# Substitutions in a helical minibinder against a phage protein

The target, a phage protein or one domain of it: MAREIKSFNMFGVHYTSRQFSAVDGLSMMSEIQSVPPEELLKGTDVLAHPEDHPEGIWLPLTAANINLYVVDRAKVIAPVQVLALLSEVVTDWNFGFLKDWTGVKIPSRFVEDIKSVKTAHSPSVVASLVANGSASMRELEEYYSTQDAFKMIDIMTAKSVNEALASEASHNRIKKG

The starting binder, 68 residues forming two helices: HSKFTEELKKFLKFFDKRFEPMDKVFEKIFKKLEDKGNNEELQEFKKFYKKHQEFQKAFRKLLKKLDE

Co-folded model of the target and the binder:
Amino acid sequence: MAREIKSFNMFGVHYTSRQFSAVDGLSMMSEIQSVPPEELLKGTDVLAHPEDHPEGIWLPLTAANINLYVVDRAKVIAPVQVLALLSEVVTDWNFGFLKDWTGVKIPSRFVEDIKSVKTAHSPSVVASLVANGSASMRELEEYYSTQDAFKMIDIMTAKSVNEALASEASHNRIKKG
Amino acid sequence: HSKFTEELKKFLKFFDKRFEPMDKVFEKIFKKLEDKGNNEELQEFKKFYKKHQEFQKAFRKLLKKLDE
């Protein structure tokens, strides 16, 4: 349960990419249309061979390094197309888990109470996870992935549903015996 | 709907709108790789394209479920 790293080669160039932290991935989800390439690729490094490091050196994908090193080594594929494909690879790496994610079902009779409390009293899902005791802010910023955060959201939601079911059962027993 | 669910829907809708432009990127890359004549590179890229299509279908399915 930690942010994983994967290595891959694309058009003759080698990359590593670490999963976004939970905070970073959730933030990107809310503002995805405003995310520039260097922000999307901030967990991704490129193996570069500048003059002073002919053996190779791992460099972060700043805007400058994207322009220099996100290329097709064979010069067949245009750099803008390489960047688009790299962005797709990194997006799939960080958000591909959503293909299998279903979320915890909330019985319709509890939906307004559960969702209203979360919306009205918690400014963000990150704050809700911290307030619930699922993780510390530091853990969500540094240790846990976005996928881990989605698991914690499911656990938190299930807890709320179970509490509502228990309260309903207790209330019905008192009224009816 | 919760704030989290609305943010997730917005995210999925953004990607749904971007799939057609990405298909055009894939088509250009396919053409260039075919012209280059390297069949192994082309076959590897076809596998990546298949993953892209699966990702697209999964995101559309999840978005439909969240809109219910």

The site is mostly helical. It includes the target's nonpolar Met29, Ile32, Leu85, Leu98 and Phe150, its polar Gln81, Glu88 and Asp92, and loops carrying Phe11, Val76, Ile77 and Trp101. All structures and binding changes here are computed, and none has been confirmed by measurement.

Each round alters the parent, the best design so far. Substitutions are always in the binder and are carried forward only when they improve on the parent.

## Round 1

Binder Leu62, in helix 2, rests on target Leu98 and Trp101. How does Leu62Ile change predicted affinity?

It falls sharply, and no reliable complex emerges. Isoleucine matches leucine in size but branches nearer the backbone, so shape probably matters here.

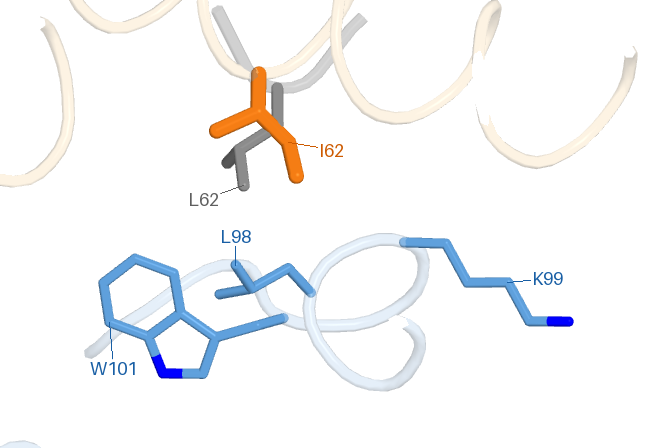
Leu62Ile with target Leu98, Lys99 and Trp101; close-ups show the old side chain in gray, the new in orange and target residues in blue. The close-ups each come from a single predicted structure, whose polar contacts are dashed; some don't hold up in repeat predictions, and the text doesn't count them.

## Round 2

In helix 1, binder Phe4 contacts target Val125, Phe150 and Ile153, while binder Phe11 contacts target Met29, Ile32 and Phe95. True or false: Phe4Tyr/Phe11Trp is predicted to outperform the parent.

False, it does far worse, with no dependable binding arrangement. An added hydroxyl or a larger ring could crowd these nonpolar patches, but the effects cannot be separated.

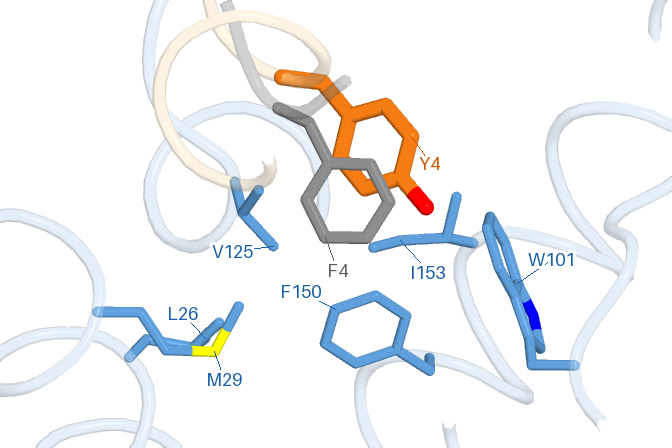
Phe4Tyr with target Val125, Phe150 and Ile153.

## Round 3

In helix 1, binder Glu7 touches target Ser30, and binder Leu33 has no lasting contact. Would Glu7Lys/Leu33Met improve predicted binding?

No, it is a lateral change. Lys7 only grazes target Ser30, and Met33 brushes target Phe11 and Ile77. Elsewhere, binder Arg18 forms a salt bridge with target Glu88 and binder Glu41 reaches target Phe11, without net benefit.

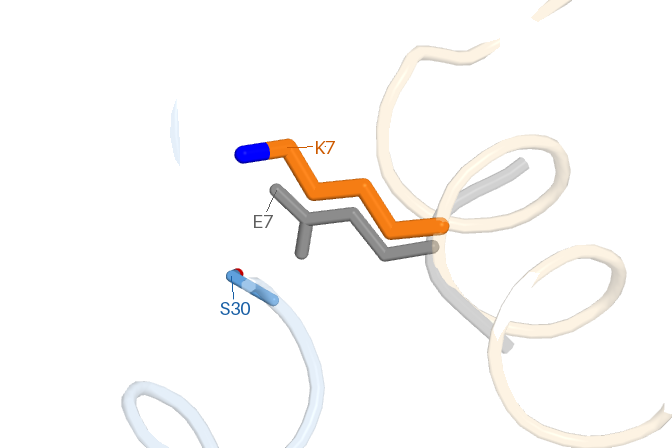
Glu7Lys beside target Ser30.

## Round 4

Along helix 1, binder Phe14 lies against target Ile32 and Gln33. Binder Lys32 touches target Val76 and Ile77 and hydrogen-bonds to Gln81. Where should Phe14Met/Lys32His rank in predicted binding?

Far below the parent, with its placement uncertain. Losing either phenylalanine's flat face or lysine's reach could be responsible.

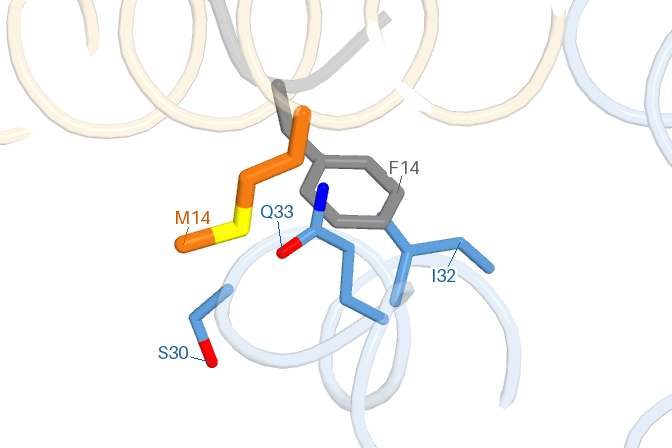
Phe14Met with target Ser30, Ile32 and Gln33.

## Round 5

Binder Leu62 contacts target Leu98 and Trp101. What does Leu62Val do to predicted affinity?

Affinity drops steeply, and the binder finds no convincing position. Valine is shorter and shares isoleucine's early branch, again suggesting a need for leucine's shape.

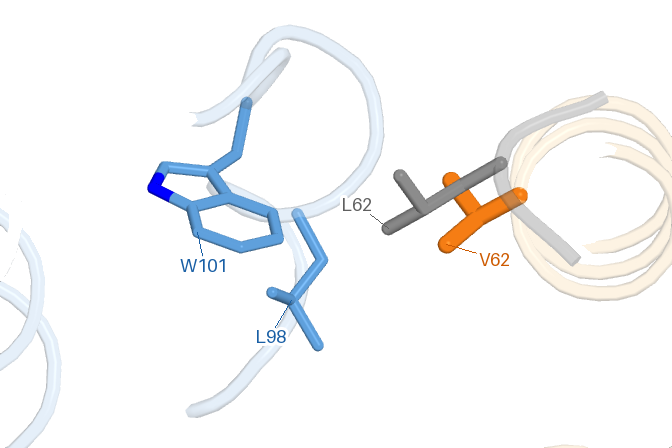
Leu62Val with target Leu98 and Trp101.

## Round 6

Binder Leu8, in helix 1, sits among target Met29, Leu98, Trp101 and Phe150. True or false: Leu8Phe should beat the parent in modelled binding.

False, it trails badly and yields no trustworthy complex. Phenylalanine keeps the nonpolar character, but its rigid ring is probably too bulky for this enclosed spot.

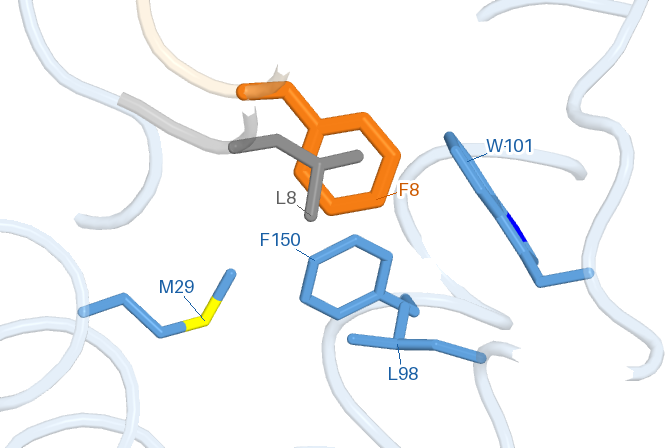
Leu8Phe among target Met29, Leu98, Trp101 and Phe150.

## Round 7

Binder Leu33 has no stable partner, and binder Lys65, late in helix 2, skims target Thr102. Would adopting Leu33Tyr/Lys65Thr strengthen predicted binding?

No, the two are about even. Tyr33 settles against target Phe11 and Val76, while Thr65 makes no lasting contact. Binder His52 presses on target Glu88, but binder Phe48 and Phe55 lose target Leu85 and Gly96, respectively. Gains and losses may cancel.

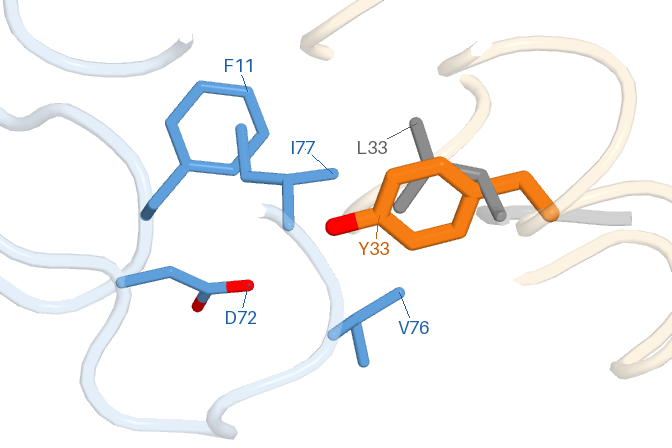
Leu33Tyr with target Phe11, Val76 and Ile77.

## Round 8

Binder Phe45, in helix 2, leans on target Leu85. How should Phe45His rank in computed binding?

Far beneath the parent, without a well-defined complex. Histidine's smaller, polar ring is likely a poor partner for a leucine.

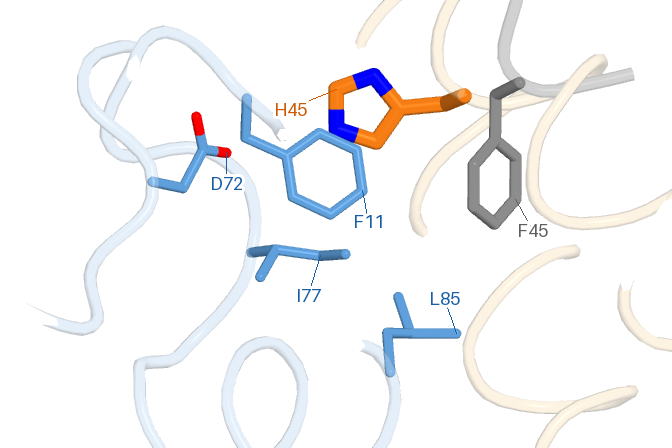
Phe45His with target Phe11, Ile77 and Leu85.

## Round 9

Binder Phe4 covers target Val125, Phe150 and Ile153. How does predicted affinity respond to Phe4Met?

It plunges, and the docking becomes unreliable. Flexible methionine may fill this patch less well than a flat ring. Together with round 2, this suggests a preference for phenylalanine, although tyrosine was never tried alone.

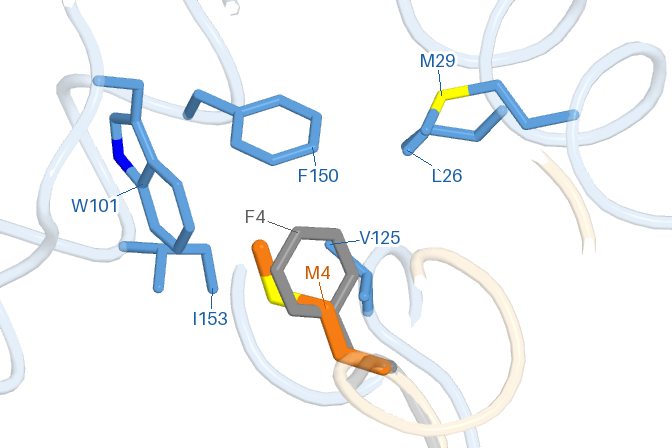
Phe4Met with target Val125, Phe150 and Ile153.

## Round 10

Target Leu98 and Trp101 are the partners of binder Leu62. True or false: Leu62Glu is expected to bind better than the parent.

False, it fares much worse, with no credible bound arrangement. Placing a carboxylate against nonpolar side chains probably costs hydration and returns little.

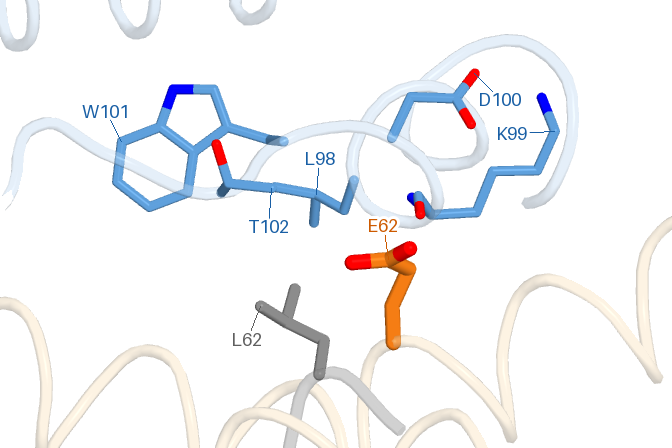
Leu62Glu with target Leu98, Asp100 and Trp101.

## Round 11

Would Leu62Phe, replacing the binder leucine that meets target Leu98 and Trp101, improve predicted binding?

No, it is a major setback, leaving the complex unresolved. Smaller, larger, differently branched and charged replacements all fare badly, which points to a close nonpolar fit around leucine.

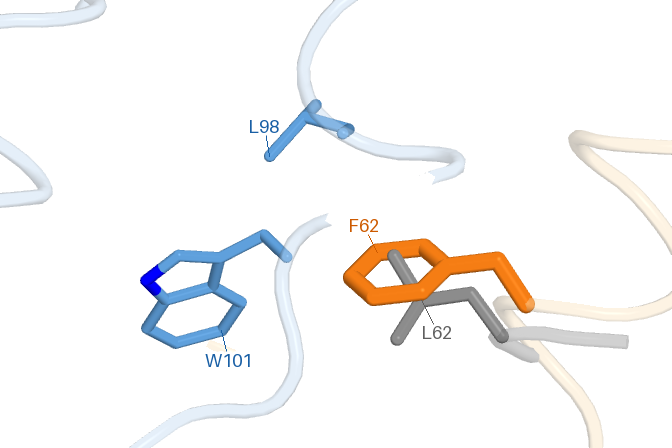
Leu62Phe with target Leu98 and Trp101.

## Round 12

Binder Phe48, in helix 2, touches target Leu85, Glu88 and Val89. Where does Phe48Leu rank in predicted binding?

Above the parent, so it becomes the new parent. Leu48 keeps only target Val89, while binder Leu33 gains target Ile77. The contacts alone do not explain the improvement; perhaps a smaller side chain lets the helices seat more comfortably.

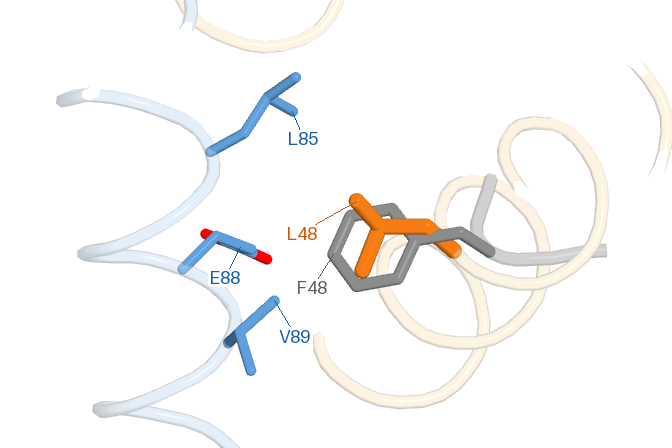
Phe48Leu with target Leu85, Glu88 and Val89.

## Round 13

Binder Glu7 touches target Ser30, while binder Lys32 contacts target Val76 and Ile77 and hydrogen-bonds to Gln81. What happens to predicted affinity with Glu7Gln/Lys32Ser?

It falls. Gln7 grazes target Met29 and Ser30, and Ser32 hardly reaches target Val76 and Ile77, losing the hydrogen bond. New contacts elsewhere, including binder Met22 with target Glu88, do not compensate. Shortening lysine is a plausible cause, though not an isolated one.

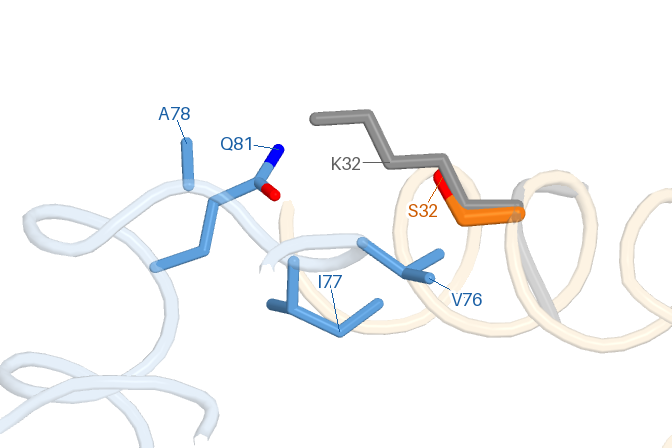
Lys32Ser with target Val76, Ile77 and Gln81.

## Round 14

Binder Ile29, in helix 1, now nestles against target Ile77, Gln81 and Leu85. True or false: Ile29Ala is predicted to surpass the parent.

False, they roughly tie. Ala29 only brushes target Ile77 and Gln81, and binder Lys32 loses its hydrogen bond. Meanwhile, binder Leu33, Glu41 and Glu44 pick up target Val76, Phe11 and Met10, respectively. Nonpolar bulk appears dispensable at this position.

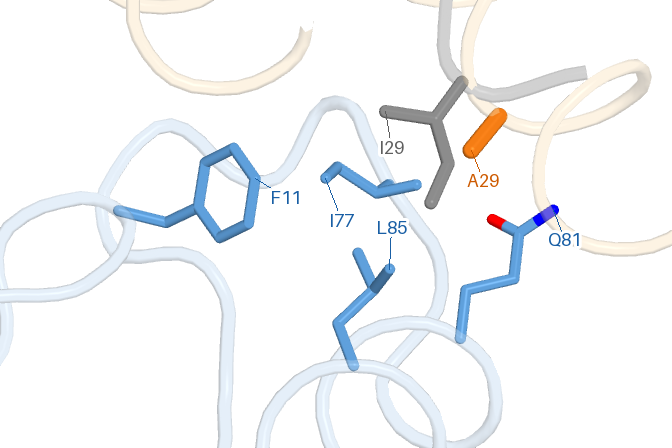
Ile29Ala with target Ile77, Gln81 and Leu85.

## Round 15

Binder Val25 touches target Gln81, one helical turn from binder Ile29, which meets target Ile77, Gln81 and Leu85. Would Val25Ile/Ile29Asn improve predicted binding?

Yes, greatly, and both substitutions pass into the new parent. Ile25 spans target Gln81 and Leu85. Asn29 keeps target Ile77 and hydrogen-bonds to Gln81, which binder Lys32 no longer does. Binder Phe4 also gains target Trp101. Pairing amide with amide while covering the leucine plausibly suits this mixed surface, but neither substitution can take sole credit.

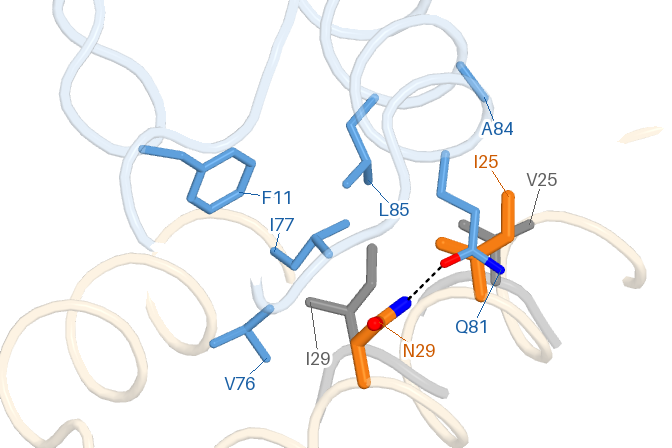
Val25Ile/Ile29Asn with target Ile77, Gln81 and Leu85.

## Round 16

Binder Phe55, in helix 2, lies across target Glu88, Thr91 and Asp92. How should Phe55Val rank in modelled binding?

Below the parent. Val55 retains only target Asp92, and binder Ile25 loses target Leu85, although binder Leu8 gains target Leu98. Valine seems too small to span this stretch of helix.

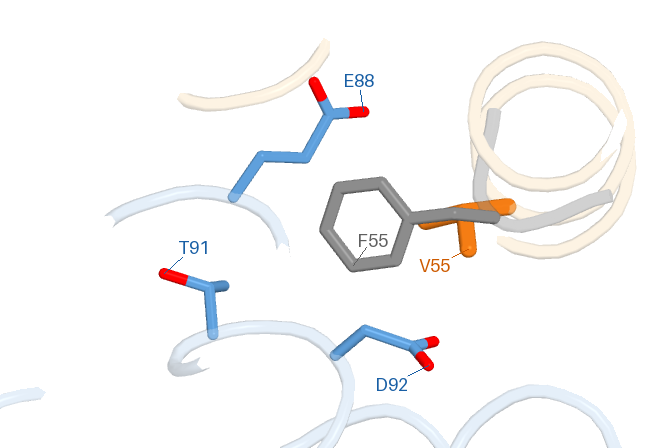
Phe55Val with target Glu88, Thr91 and Asp92.

## Round 17

Binder Glu7 contacts target Ser30, and binder Asn29 touches target Ile77 and hydrogen-bonds to Gln81. Which way does Glu7Ile/Asn29Thr move predicted affinity?

Down. Ile7 meets target Met29 and Ser30, while Thr29 contacts target Phe11, Ile77 and Leu85 without the hydrogen bond. Binder Phe4 and Leu8 both lose target Met29. Either the missing bond or the disturbed packing could explain the decline.

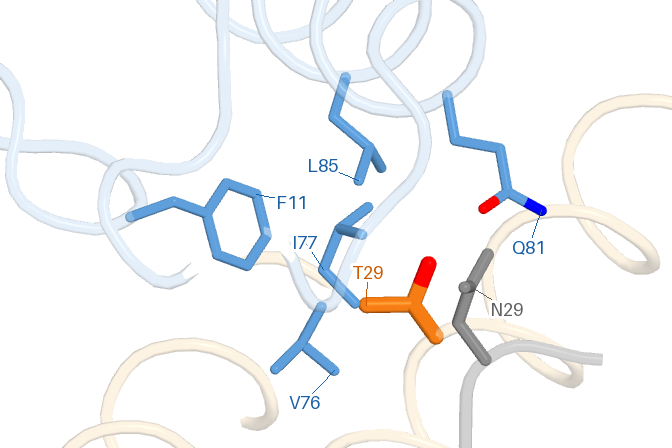
Asn29Thr with target Phe11, Ile77, Gln81 and Leu85.

## Round 18

In helix 2, binder Glu44 touches target Met10 and Phe11 and hydrogen-bonds to the latter's backbone. Binder Phe55 covers target Glu88, Thr91 and Asp92. True or false: Glu44Arg/Phe55Trp is predicted to outdo the parent.

False, it falls far short. Arg44 trades the old contacts for a hydrogen bond to target Asn9, and Trp55 keeps only target Asp92, hydrogen-bonding to it. Binder Phe59 loses target Leu98, and binder Leu62 loses target Trp101. The new bonds apparently cannot offset the lost packing, whichever substitution causes it.

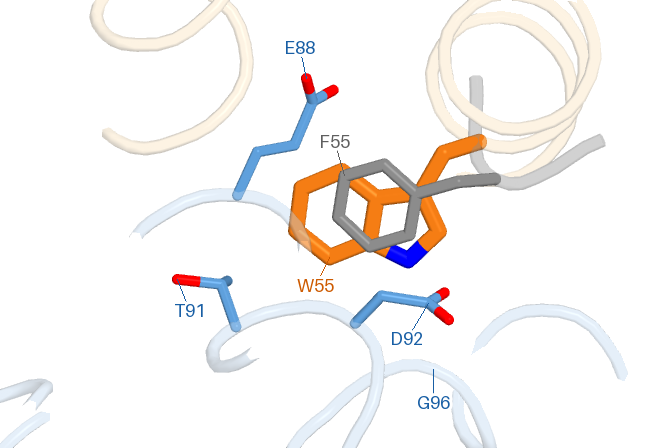
Phe55Trp with target Glu88, Thr91 and Asp92.

## What this target wants

The best design, from round 15, carries Val25Ile/Ile29Asn/Phe48Leu and is predicted to bind far better than the start, with a confidently modelled interface.

Its sequence: HSKFTEELKKFLKFFDKRFEPMDKIFEKNFKKLEDKGNNEELQEFKKLYKKHQEFQKAFRKLLKKLDE

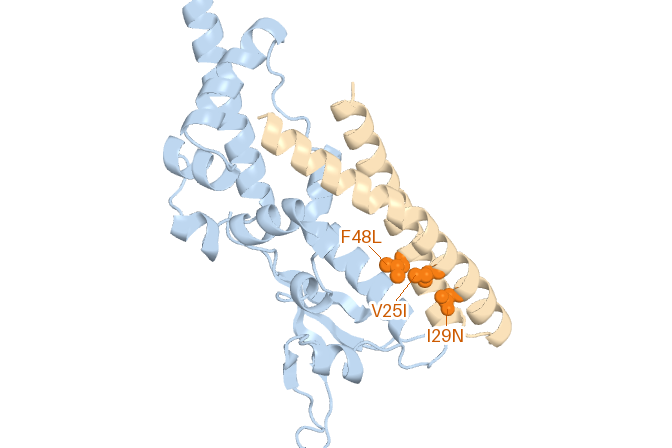
The final complex, with the target pale blue, the binder pale orange and side chains differing from the start as orange spheres.

The predictions favor closely fitted nonpolar side chains around target Met29, Leu98, Trp101 and Phe150: phenylalanine at binder position 4 and leucine at 8 and 62. They also favor phenylalanine at 45, near target Phe11 and Ile77 in the final model, and at 55, across target Glu88, Thr91 and Asp92. Binder Phe11 and Phe14 seem worth keeping, though each was changed only in a pair.

Around target Gln81 and Leu85, the preferred combination is isoleucine at binder position 25, a hydrogen-bonding asparagine at 29 and the smaller leucine at 48. Binder positions 33 and 65 appear more tolerant.

The predictions argue against adding bulk at binder position 8, putting polar groups at 45 or 62, shrinking 55, and trading established packing for new hydrogen bonds. Even a substitution as mild as Leu62Ile can undo the modelled fit.